# Interface mutations in a minibinder against a bacterial DUF4878 domain-containing protein

Target, the DUF4878 domain-containing protein: MRNPHSLCTLALTLLLLGLTACQRDAHSARGIAERFLDAHYVDINLPAAKAYCTGLALSRVEAEIRLTTGQQIDESTRKPQVHYRLLEENKRGEHSASFIYEATISVEGAEQFTKKVLLTLRQGAEGWRVANYSEFE

Starting minibinder, 88 residues: DEEDEEDVEGDILLTFTMPLKGGKRLVVSVVNPKAEKYKGKLVVRFRIYDPKGNVRRKRIIVPAKPSDITDSAVTLFFLLNANKIANQ

Here is the predicted structure of the unmutated complex.
Amino acid sequence: MRNPHSLCTLALTLLLLGLTACQRDAHSARGIAERFLDAHYVDINLPAAKAYCTGLALSRVEAEIRLTTGQQIDESTRKPQVHYRLLEENKRGEHSASFIYEATISVEGAEQFTKKVLLTLRQGAEGWRVANYSEFE
Amino acid sequence: DEEDEEDVEGDILLTFTMPLKGGKRLVVSVVNPKAEKYKGKLVVRFRIYDPKGNVRRKRIIVPAKPSDITDSAVTLFFLLNANKIANQ
């Protein structure tokens, strides 16, 4: 005979597994890569982007913060729209991954153009972090 | 007529060009200036050409060294300034 408490426990366990699955996607290498892209390119929120970085990427974002001090998104017009899509994923090792994205940049009053972004990620004690990023055609 | 901002002589680190509406063209350059008064600074230079070849000039002086300039930093300058410049 099935115990009513066991059925409730199973249901709660399944719900928690579902919430954990969503959290794991957000904390996967690709999840972190895309959170970085959102913060750095889509939102241009460099302090938020910095939180996803380590190594050379951290130094690069810190330099970008210095370079853009005093620059602001034009509140009277929309900032350029940036969309990205994954082109390539490479598993470099158990704690290392790389991704190539195509970023499409749309500016009102101008033609659309693209850039490719290479992201290298490493998994440390705190989870996945962007260790380097660079652009190419 | 109205004087444009004076050009600053120096080495061009990066440039990109973008067509604008109305037949205009935007050129963005990052210049490493030669003059001592700009020591420790870089110049982000904007040029807007109209179809007749007239040029409007703007610049932003930033405290930075050439090693701070990366592909992504130039992209960020563009993203932060493109709509402001395009609407002049």
């Amino acid at each position: 005979m099935r115990n009513p408490h066991s059925l409730c426990t199973l249901a709660l366990t399944l719900l928690l597994l579902g919430l954990t699955a969503c959290q794991r996607d957000a904390h996967s290498a690709r999840g972190i890569a895309e959170r970085f892209l959102d913060a750095h390119y889509v939102d241009i929120n460099l302090p938020a982007a910095k939180a996803y970085c380590t190594g050379l990427a951290l130094s690069r974002v810190e330099a970008e913060i210095r370079l853009t001090t005093g620059q602001q998104i034009d509140e009277s017009t929309r900032k350029p729209q940036v969309h990205y899509r994954l082109l390539e994923e490479n598993k470099r090792g158990e704690h290392s991954a790389s991704f190539i994205y195509e970023a499409t940049i749309s500016v009102e009053g101008a033609e659309q153009f693209t850039k490719k972004v290479l992201l290298t990620l490493r998994q440390g004690a705190e989870g996945w972090r962007v260790a380097n990023y660079s652009e190419f055609e | 007529d109205e004087e444009d901002e004076e050009d600053v002589e120096g080495d061009i680190l990066l440039t990109f060009t973008m067509p604008l509406k109305g037949g205009k063209r935007l050129v963005v350059s990052v210049v490493n200036p030669k003059a001592e008064k700009y020591k420790g600074k870089l110049v982000v230079r904007f040029r807007i050409y109209d179809p007749k070849g007239n040029v409007r000039r703007k610049r932003i002086i930033v405290p930075a060294k050439p090693s701070d300039i990366t592909d992504s930093a130039v992209t960020l300058f563009f993203l932060l300034n493109a709509n402001k410049i395009a609407n002049q």

The binder's helix lays Leu76, Phe78, Leu79 and Leu80 across a largely nonpolar surface that includes target Ile44, Leu46, Val107 and Phe113. The start of that helix and the preceding loop face charged target residues Arg60, Glu64, Arg66 and Glu135, while the binder's first strand runs beside target Gly109 and Glu111.

All structures are computed, and every statement about binding is a prediction drawn from the modelled interface, not a measurement. Each trial is compared with the incumbent, the best design up to that point. Residues belong to the binder unless assigned to the target.

## The helix and its preceding loop

Trial 1 puts alanine in place of Asp71 and arginine in place of Ala73, and predicted binding is greatly reduced. In the incumbent, Asp71 forms a salt bridge with target Arg60 and a hydrogen bond to the backbone of target Glu135, while Ala73 grazes target Glu64 and Leu67. The variant cannot be placed reliably. Lost polar bonds or crowding by arginine could be responsible, but the mutations are not separated.

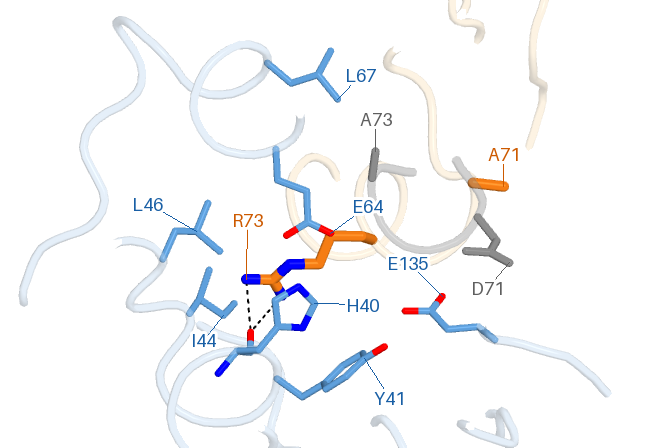
Arginine in place of Ala73 and alanine in place of Asp71 (old side chains gray, new orange), with target residues including Glu64, Leu67 and Glu135 in blue. These views use one predicted model apiece and draw its polar contacts as dashes; the description keeps to bonds found in a majority of the models.

With leucine in place of Asp68, trial 2 leaves predicted binding essentially unchanged. A salt bridge to target Arg66 and contact with target Leu67 give way to glancing contacts with both, suggesting that this bridge contributes little.

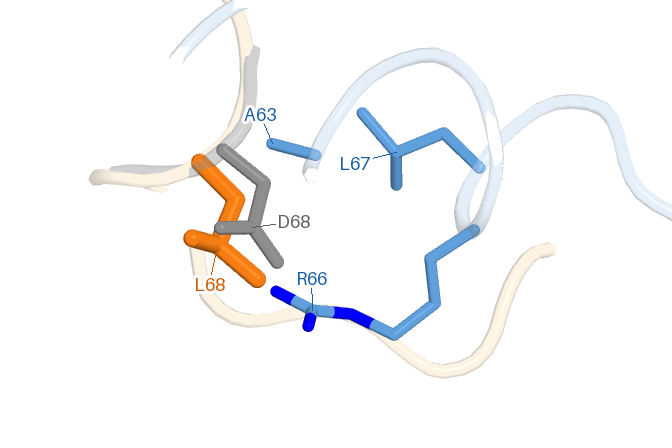
Leucine in place of Asp68, with target Ala63, Arg66 and Leu67.

Trial 3, threonine in place of Asn83, gives about the same predicted affinity. Both small polar residues hydrogen-bond to the backbone of target Arg78, which may make them interchangeable. Elsewhere, Phe16 gains contact with target Phe113.

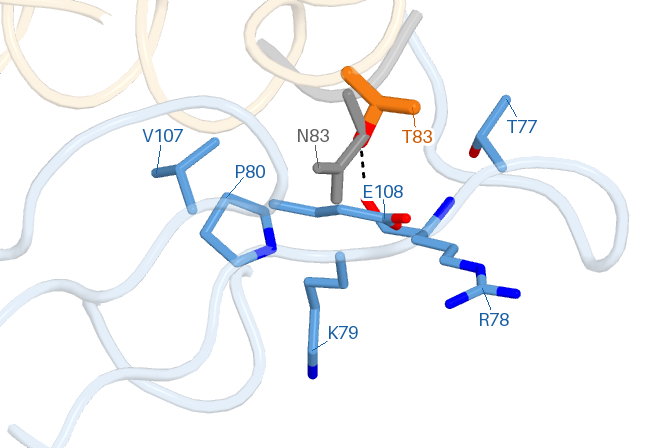
Threonine in place of Asn83, near target Thr77, Arg78 and Val107.

Trial 4 sets tryptophan in place of Ser72, and the modelled interaction gets much weaker. Serine hydrogen-bonds to target Glu64 and fits against target Tyr133 and Glu135. No dependable arrangement emerges for the variant, probably because the indole ring is too large for this space.

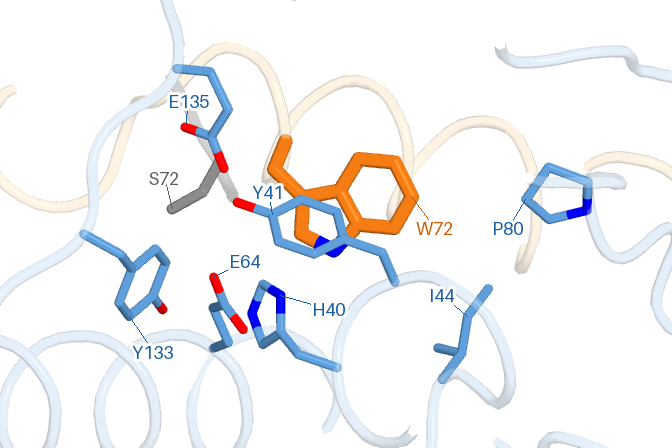
Tryptophan in place of Ser72, among target residues including Glu64, Tyr133 and Glu135.

Tyrosine in place of Asn83, in trial 5, makes little difference to predicted binding. The hydrogen bond to target Arg78 is exchanged for packing against target Thr77, Arg78 and Glu108, perhaps an even trade. Added contacts along the first strand bring no evident benefit, and the starting design remains the incumbent.

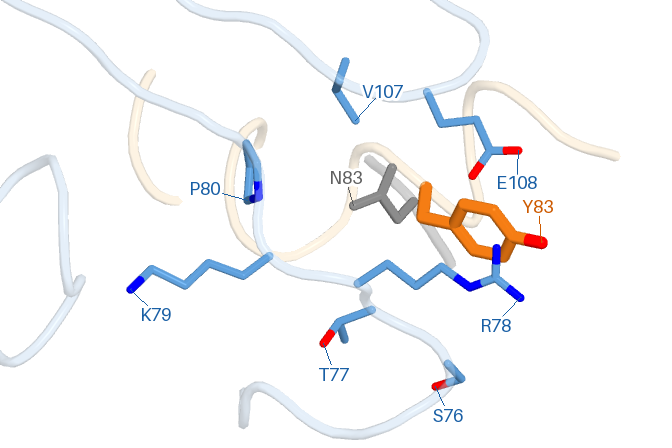
Tyrosine in place of Asn83, beside target Thr77, Arg78 and Glu108.

Trial 6 puts isoleucine in place of Ala86, and predicted affinity is higher. Alanine only brushes target Glu108, whereas isoleucine rests against target Gly109. Pro19 also gains a backbone hydrogen bond with target Glu111, and Phe77 and Leu80 reach target Gln71. The larger nonpolar side chain plausibly seats the helix better against the target's loop. This variant becomes the incumbent.

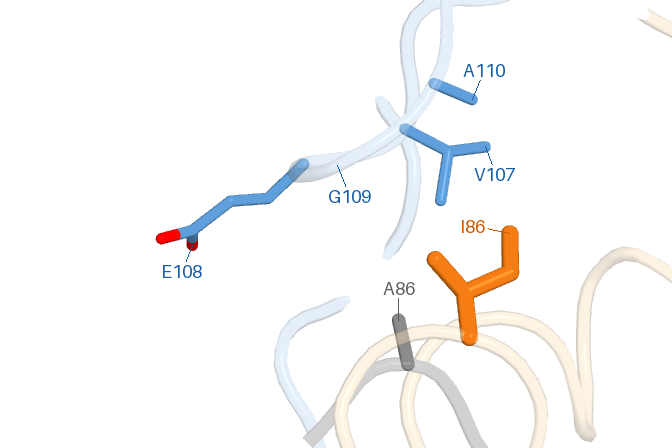
Isoleucine in place of Ala86, along the target loop from Val107 to Ala110.

## The strands and the surface around target Leu67

Trial 7 combines glutamate in place of Met18 with tyrosine in place of Asp68, and the variant is expected to be a much weaker binder. Glu18 still meets target Phe113. Tyr68 leaves target Ala63 and Arg66 for target Leu67, and Asp71 loses its hydrogen bond to target Glu135. Since Asp68 is dispensable in trial 2, a charge against the aromatic ring is a reasonable suspect, although neither mutation is tested alone.

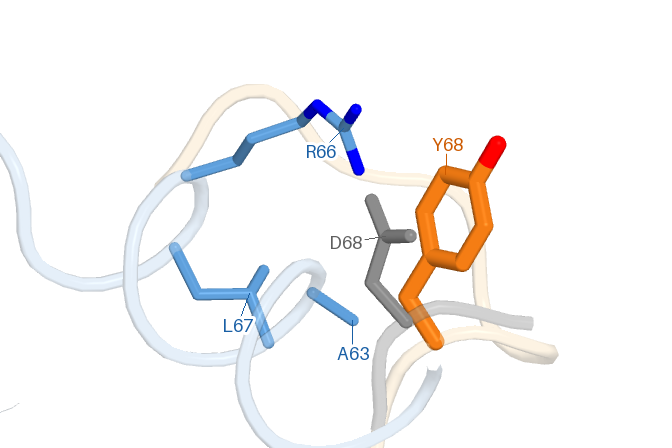
Tyrosine in place of Asp68, with target Ala63, Arg66 and Leu67.

With glutamate in place of Ile69 in trial 8, predicted affinity is far lower. Isoleucine lies against target Leu67, but glutamate meets target Ala63 instead. Asp68 loses its salt bridge, and Asp71 its hydrogen bond to the target backbone. Another negative charge in an already acidic stretch may displace the loop.

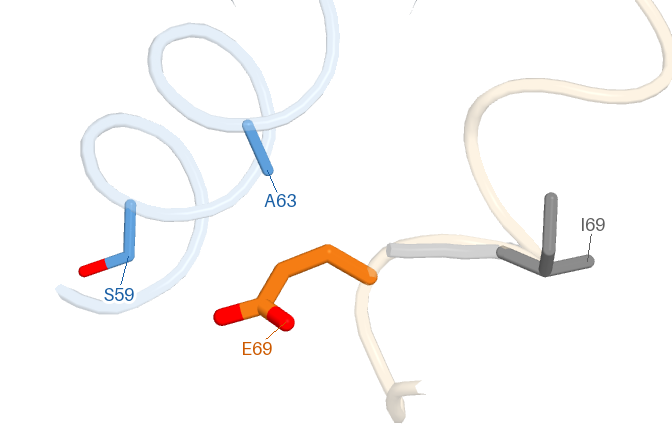
Glutamate in place of Ile69, with the old binder laid onto the new pose beside target Ser59 and Ala63.

Trial 9 introduces methionine in place of Phe16 and leucine in place of Phe77, and predicted binding is improved. Met16 reaches target Lys115, where phenylalanine has no consistent contact. Position 77 shifts from target Gln71 to target Leu67, which Ile69 releases. The aliphatic side chains may fit better than the rings, but neither can be credited alone. Both are carried forward.

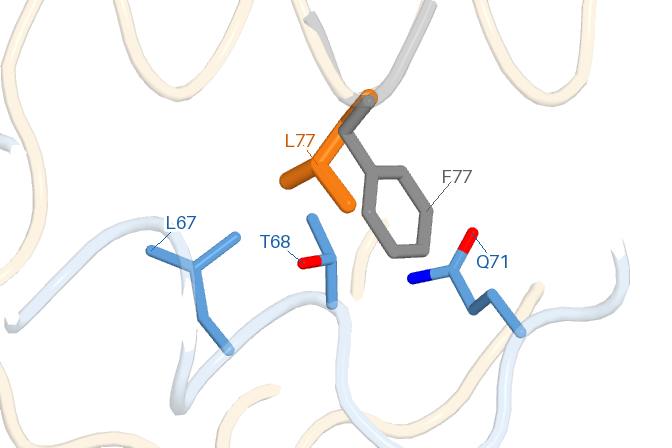
Leucine in place of Phe77, with target Leu67, Thr68 and Gln71.

Histidine in place of Val62 leaves the modelled interaction about as strong in trial 10. Valine skims target Leu67 and Gln71, and histidine finds no lasting partner, so the position appears peripheral. Asp71 gains a salt bridge to target Arg60 without apparent benefit.

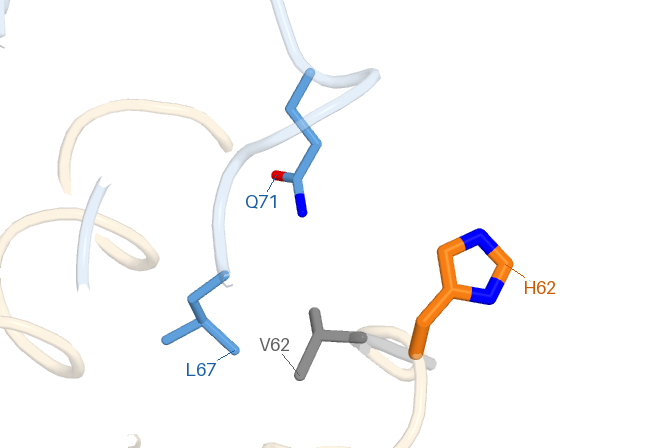
Histidine in place of Val62, with target Leu67 and Gln71.

Trial 11 pairs lysine in place of Pro19 with leucine in place of Asn87, and predicted binding is essentially unchanged. Position 19 keeps its hydrogen bond with target Glu111, as suits a bond between backbones. Leu87 trades a hydrogen bond to the backbone of target Glu108 for packing against that residue.

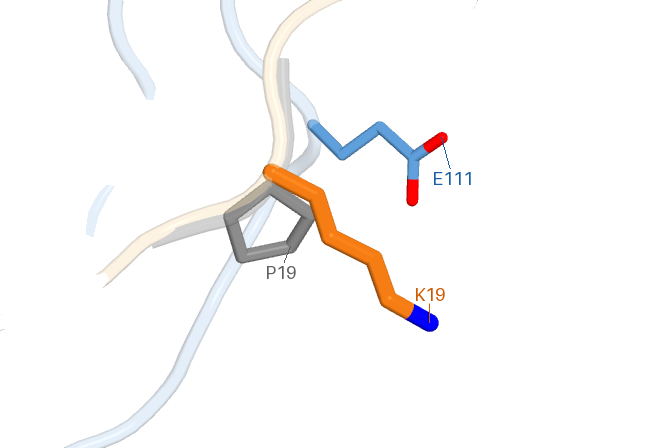
Lysine in place of Pro19, beside target Glu111.

## The flanks and ends of the helix

In trial 12, glutamate in place of Asp68 and leucine in place of Asn83 together lower predicted affinity. Glu68 preserves the salt bridge to target Arg66, and Leu83 sits more closely against target Thr77 and Arg78. However, Ala64 and Ile69 replace Leu77 against target Leu67, and Leu79 loses target Val82 and Ile105. The helix may be seated less well, through either mutation or both.

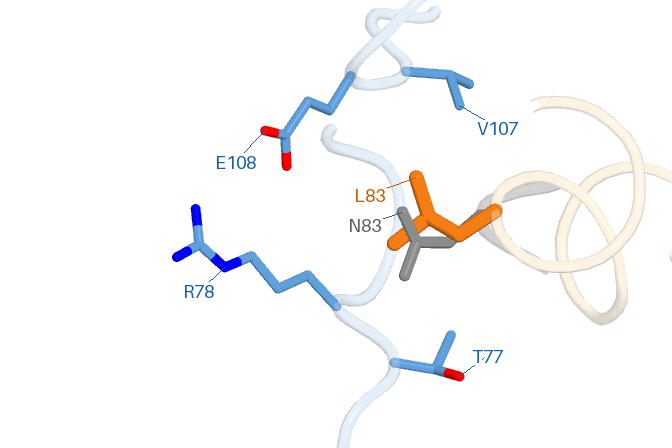
Leucine in place of Asn83, with target Thr77, Arg78, Val107 and Glu108.

Trial 13 puts leucine in place of Ala73, and the modelled interaction gets weaker. Leucine presses against target Glu64 and Leu67, which alanine scarcely reaches. Although other contacts form, Leu77 loses target Leu67 and Lys21 loses its backbone hydrogen bond with target Gly109. Extra bulk here seems to shift the wider interface.

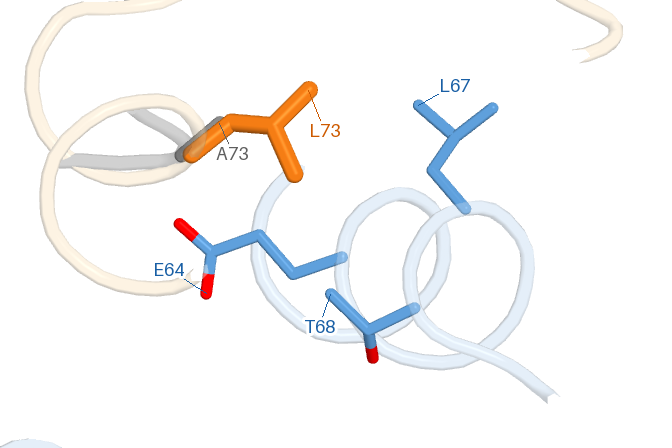
Leucine in place of Ala73, with target Glu64, Leu67 and Thr68.

Trial 14 applies threonine in place of Asn83 to the current incumbent, and predicted affinity stays about level. Asparagine now only skirts target Thr77, Arg78 and Val107. Threonine contacts the first and hydrogen-bonds to the backbone of the second, while Leu79 loses target Ile105.

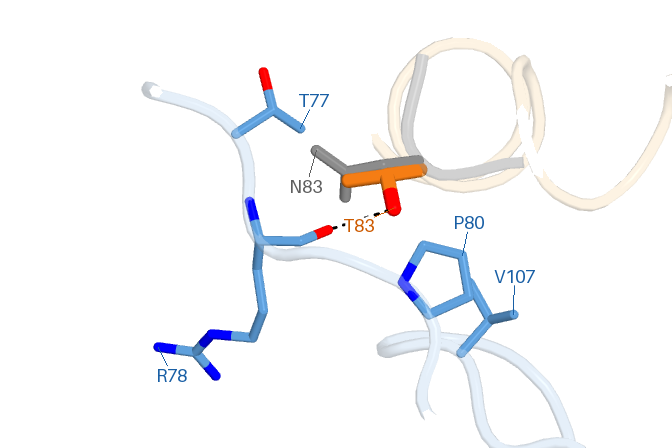
Threonine in place of Asn83, with target Thr77, Arg78, Pro80 and Val107.

With histidine in place of Asn83, the variant in trial 15 is expected to bind about as well as the incumbent. The ring leans on target Arg78 and hydrogen-bonds to target Glu108, while Leu79 loses target Val82. Position 83 appears to accept varied contacts without gaining from them.

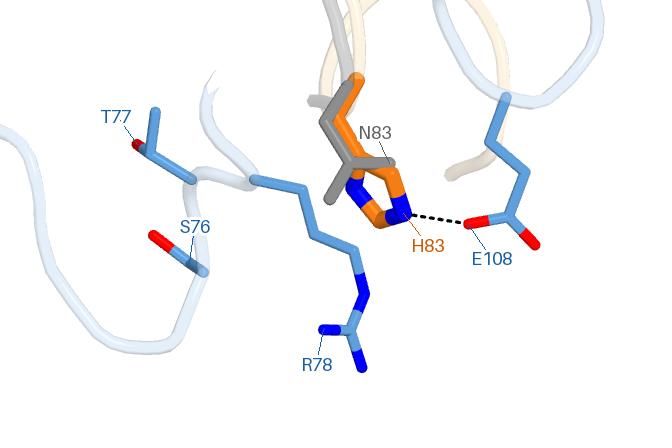
Histidine in place of Asn83, with target Ser76, Thr77, Arg78 and Glu108.

Trial 16, tyrosine in place of Ala82, shows no clear change in predicted binding. Tyrosine keeps the contact with target Val107 and adds target Pro80, but Leu79 parts from target Val82 and Ile105. The gain and losses may cancel.

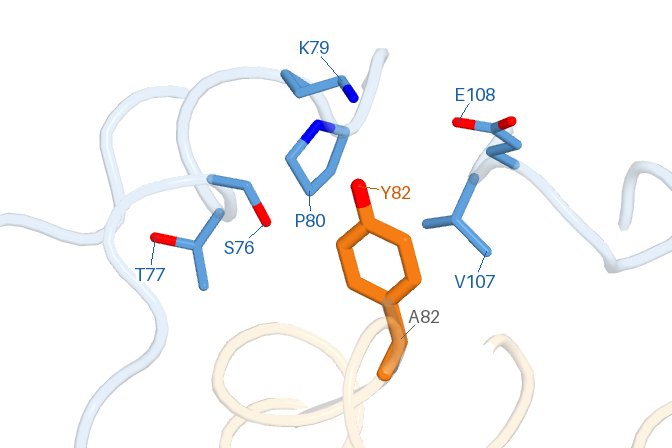
Tyrosine in place of Ala82, near target Pro80 and Val107.

Tryptophan in place of Thr70 sharply reduces predicted binding in trial 17. Threonine makes only light contact with target Arg60 and Glu64, yet the variant has no reliable placement on the target. A likely explanation is that the entrance to the helix lacks room for a large ring.

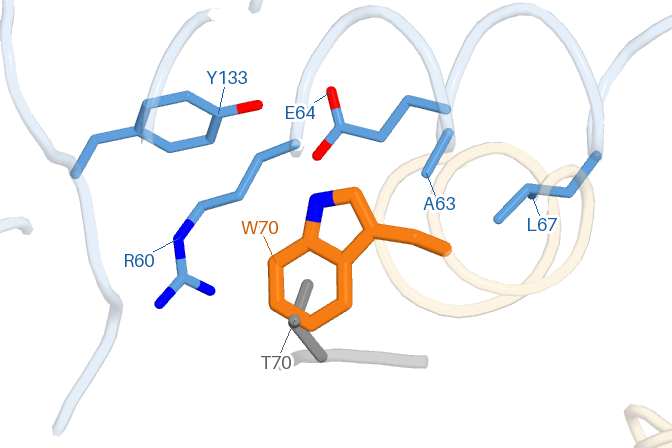
Tryptophan in place of Thr70, with the variant laid onto the earlier design's pose near target Arg60, Glu64 and Tyr133.

Trial 18 sets glutamate in place of Ala82, giving what is expected to be a weaker binder. Glutamate retains contact with target Val107 and adds a salt bridge to target Arg78. Meanwhile, Leu79 loses target Val82 and Ile105, and Asn87 loses its hydrogen bond to target Glu108. Tyrosine is tolerated with the same Leu79 losses, so the likelier costs are the missing hydrogen bond or a charge beside a nonpolar surface.

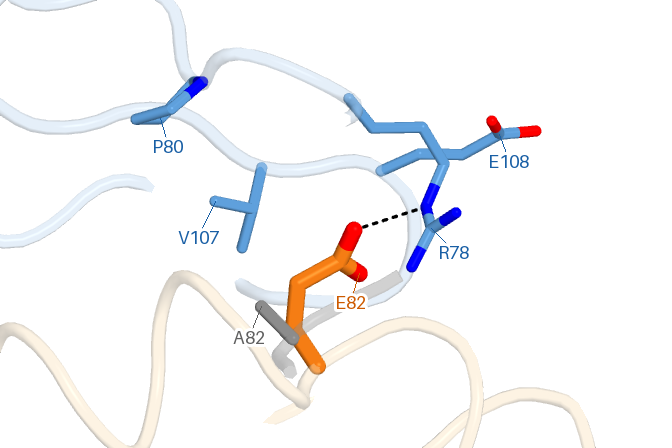
Glutamate in place of Ala82, with target Arg78, Pro80, Val107 and Glu108.

## The first strand at target Phe113

Trial 19 puts valine in place of Met18, and the modelled interaction gets stronger. Both residues lie against target Phe113, but Met16 now reaches that ring too. Asn83 gains a hydrogen bond to target Ser76, while Leu79 loses target Pro80 and Ile105. Valine is compact, nonpolar and well suited to strands, and may leave room for Met16. The mutation is kept.

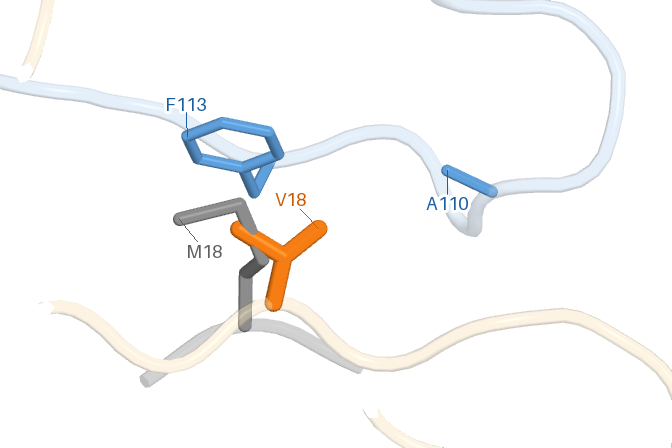
Valine in place of Met18, with target Ala110 and Phe113.

## The whole interface

The best design of the series carries Met16, Val18, Leu77 and Ile86. Its interface is modelled with confidence, and its predicted affinity is far higher than that of the starting design.

Final minibinder: DEEDEEDVEGDILLTMTVPLKGGKRLVVSVVNPKAEKYKGKLVVRFRIYDPKGNVRRKRIIVPAKPSDITDSAVTLLFLLNANKIINQ

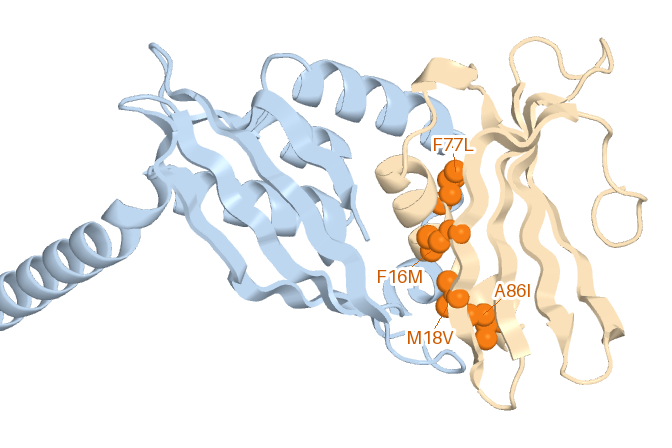
The final complex, with the target pale blue, the binder pale orange and side chains that differ from the start as orange spheres.

The predictions favor a nonpolar helix face, with Leu76, Leu79 and Leu80 around target Ile44 and Phe78 against target Val107 and Phe113, although these positions are never varied. They also favor isoleucine at 86 against target Gly109, a compact hydrophobic residue at 18 against target Phe113, and Met16 and Leu77 as a pair. Backbone hydrogen bonds from positions 19 and 21 tie the first strand to the target's loop, while position 83 accepts several polar or aromatic side chains.

The predictions disfavor bulk at positions 70, 72 and 73, where small residues face target Glu64, and glutamate at 69, 82 and possibly 18. Asp71 is safest retained, though it is changed only alongside another mutation. Overall, close nonpolar fit without crowding appears to count for more on this target than an added salt bridge.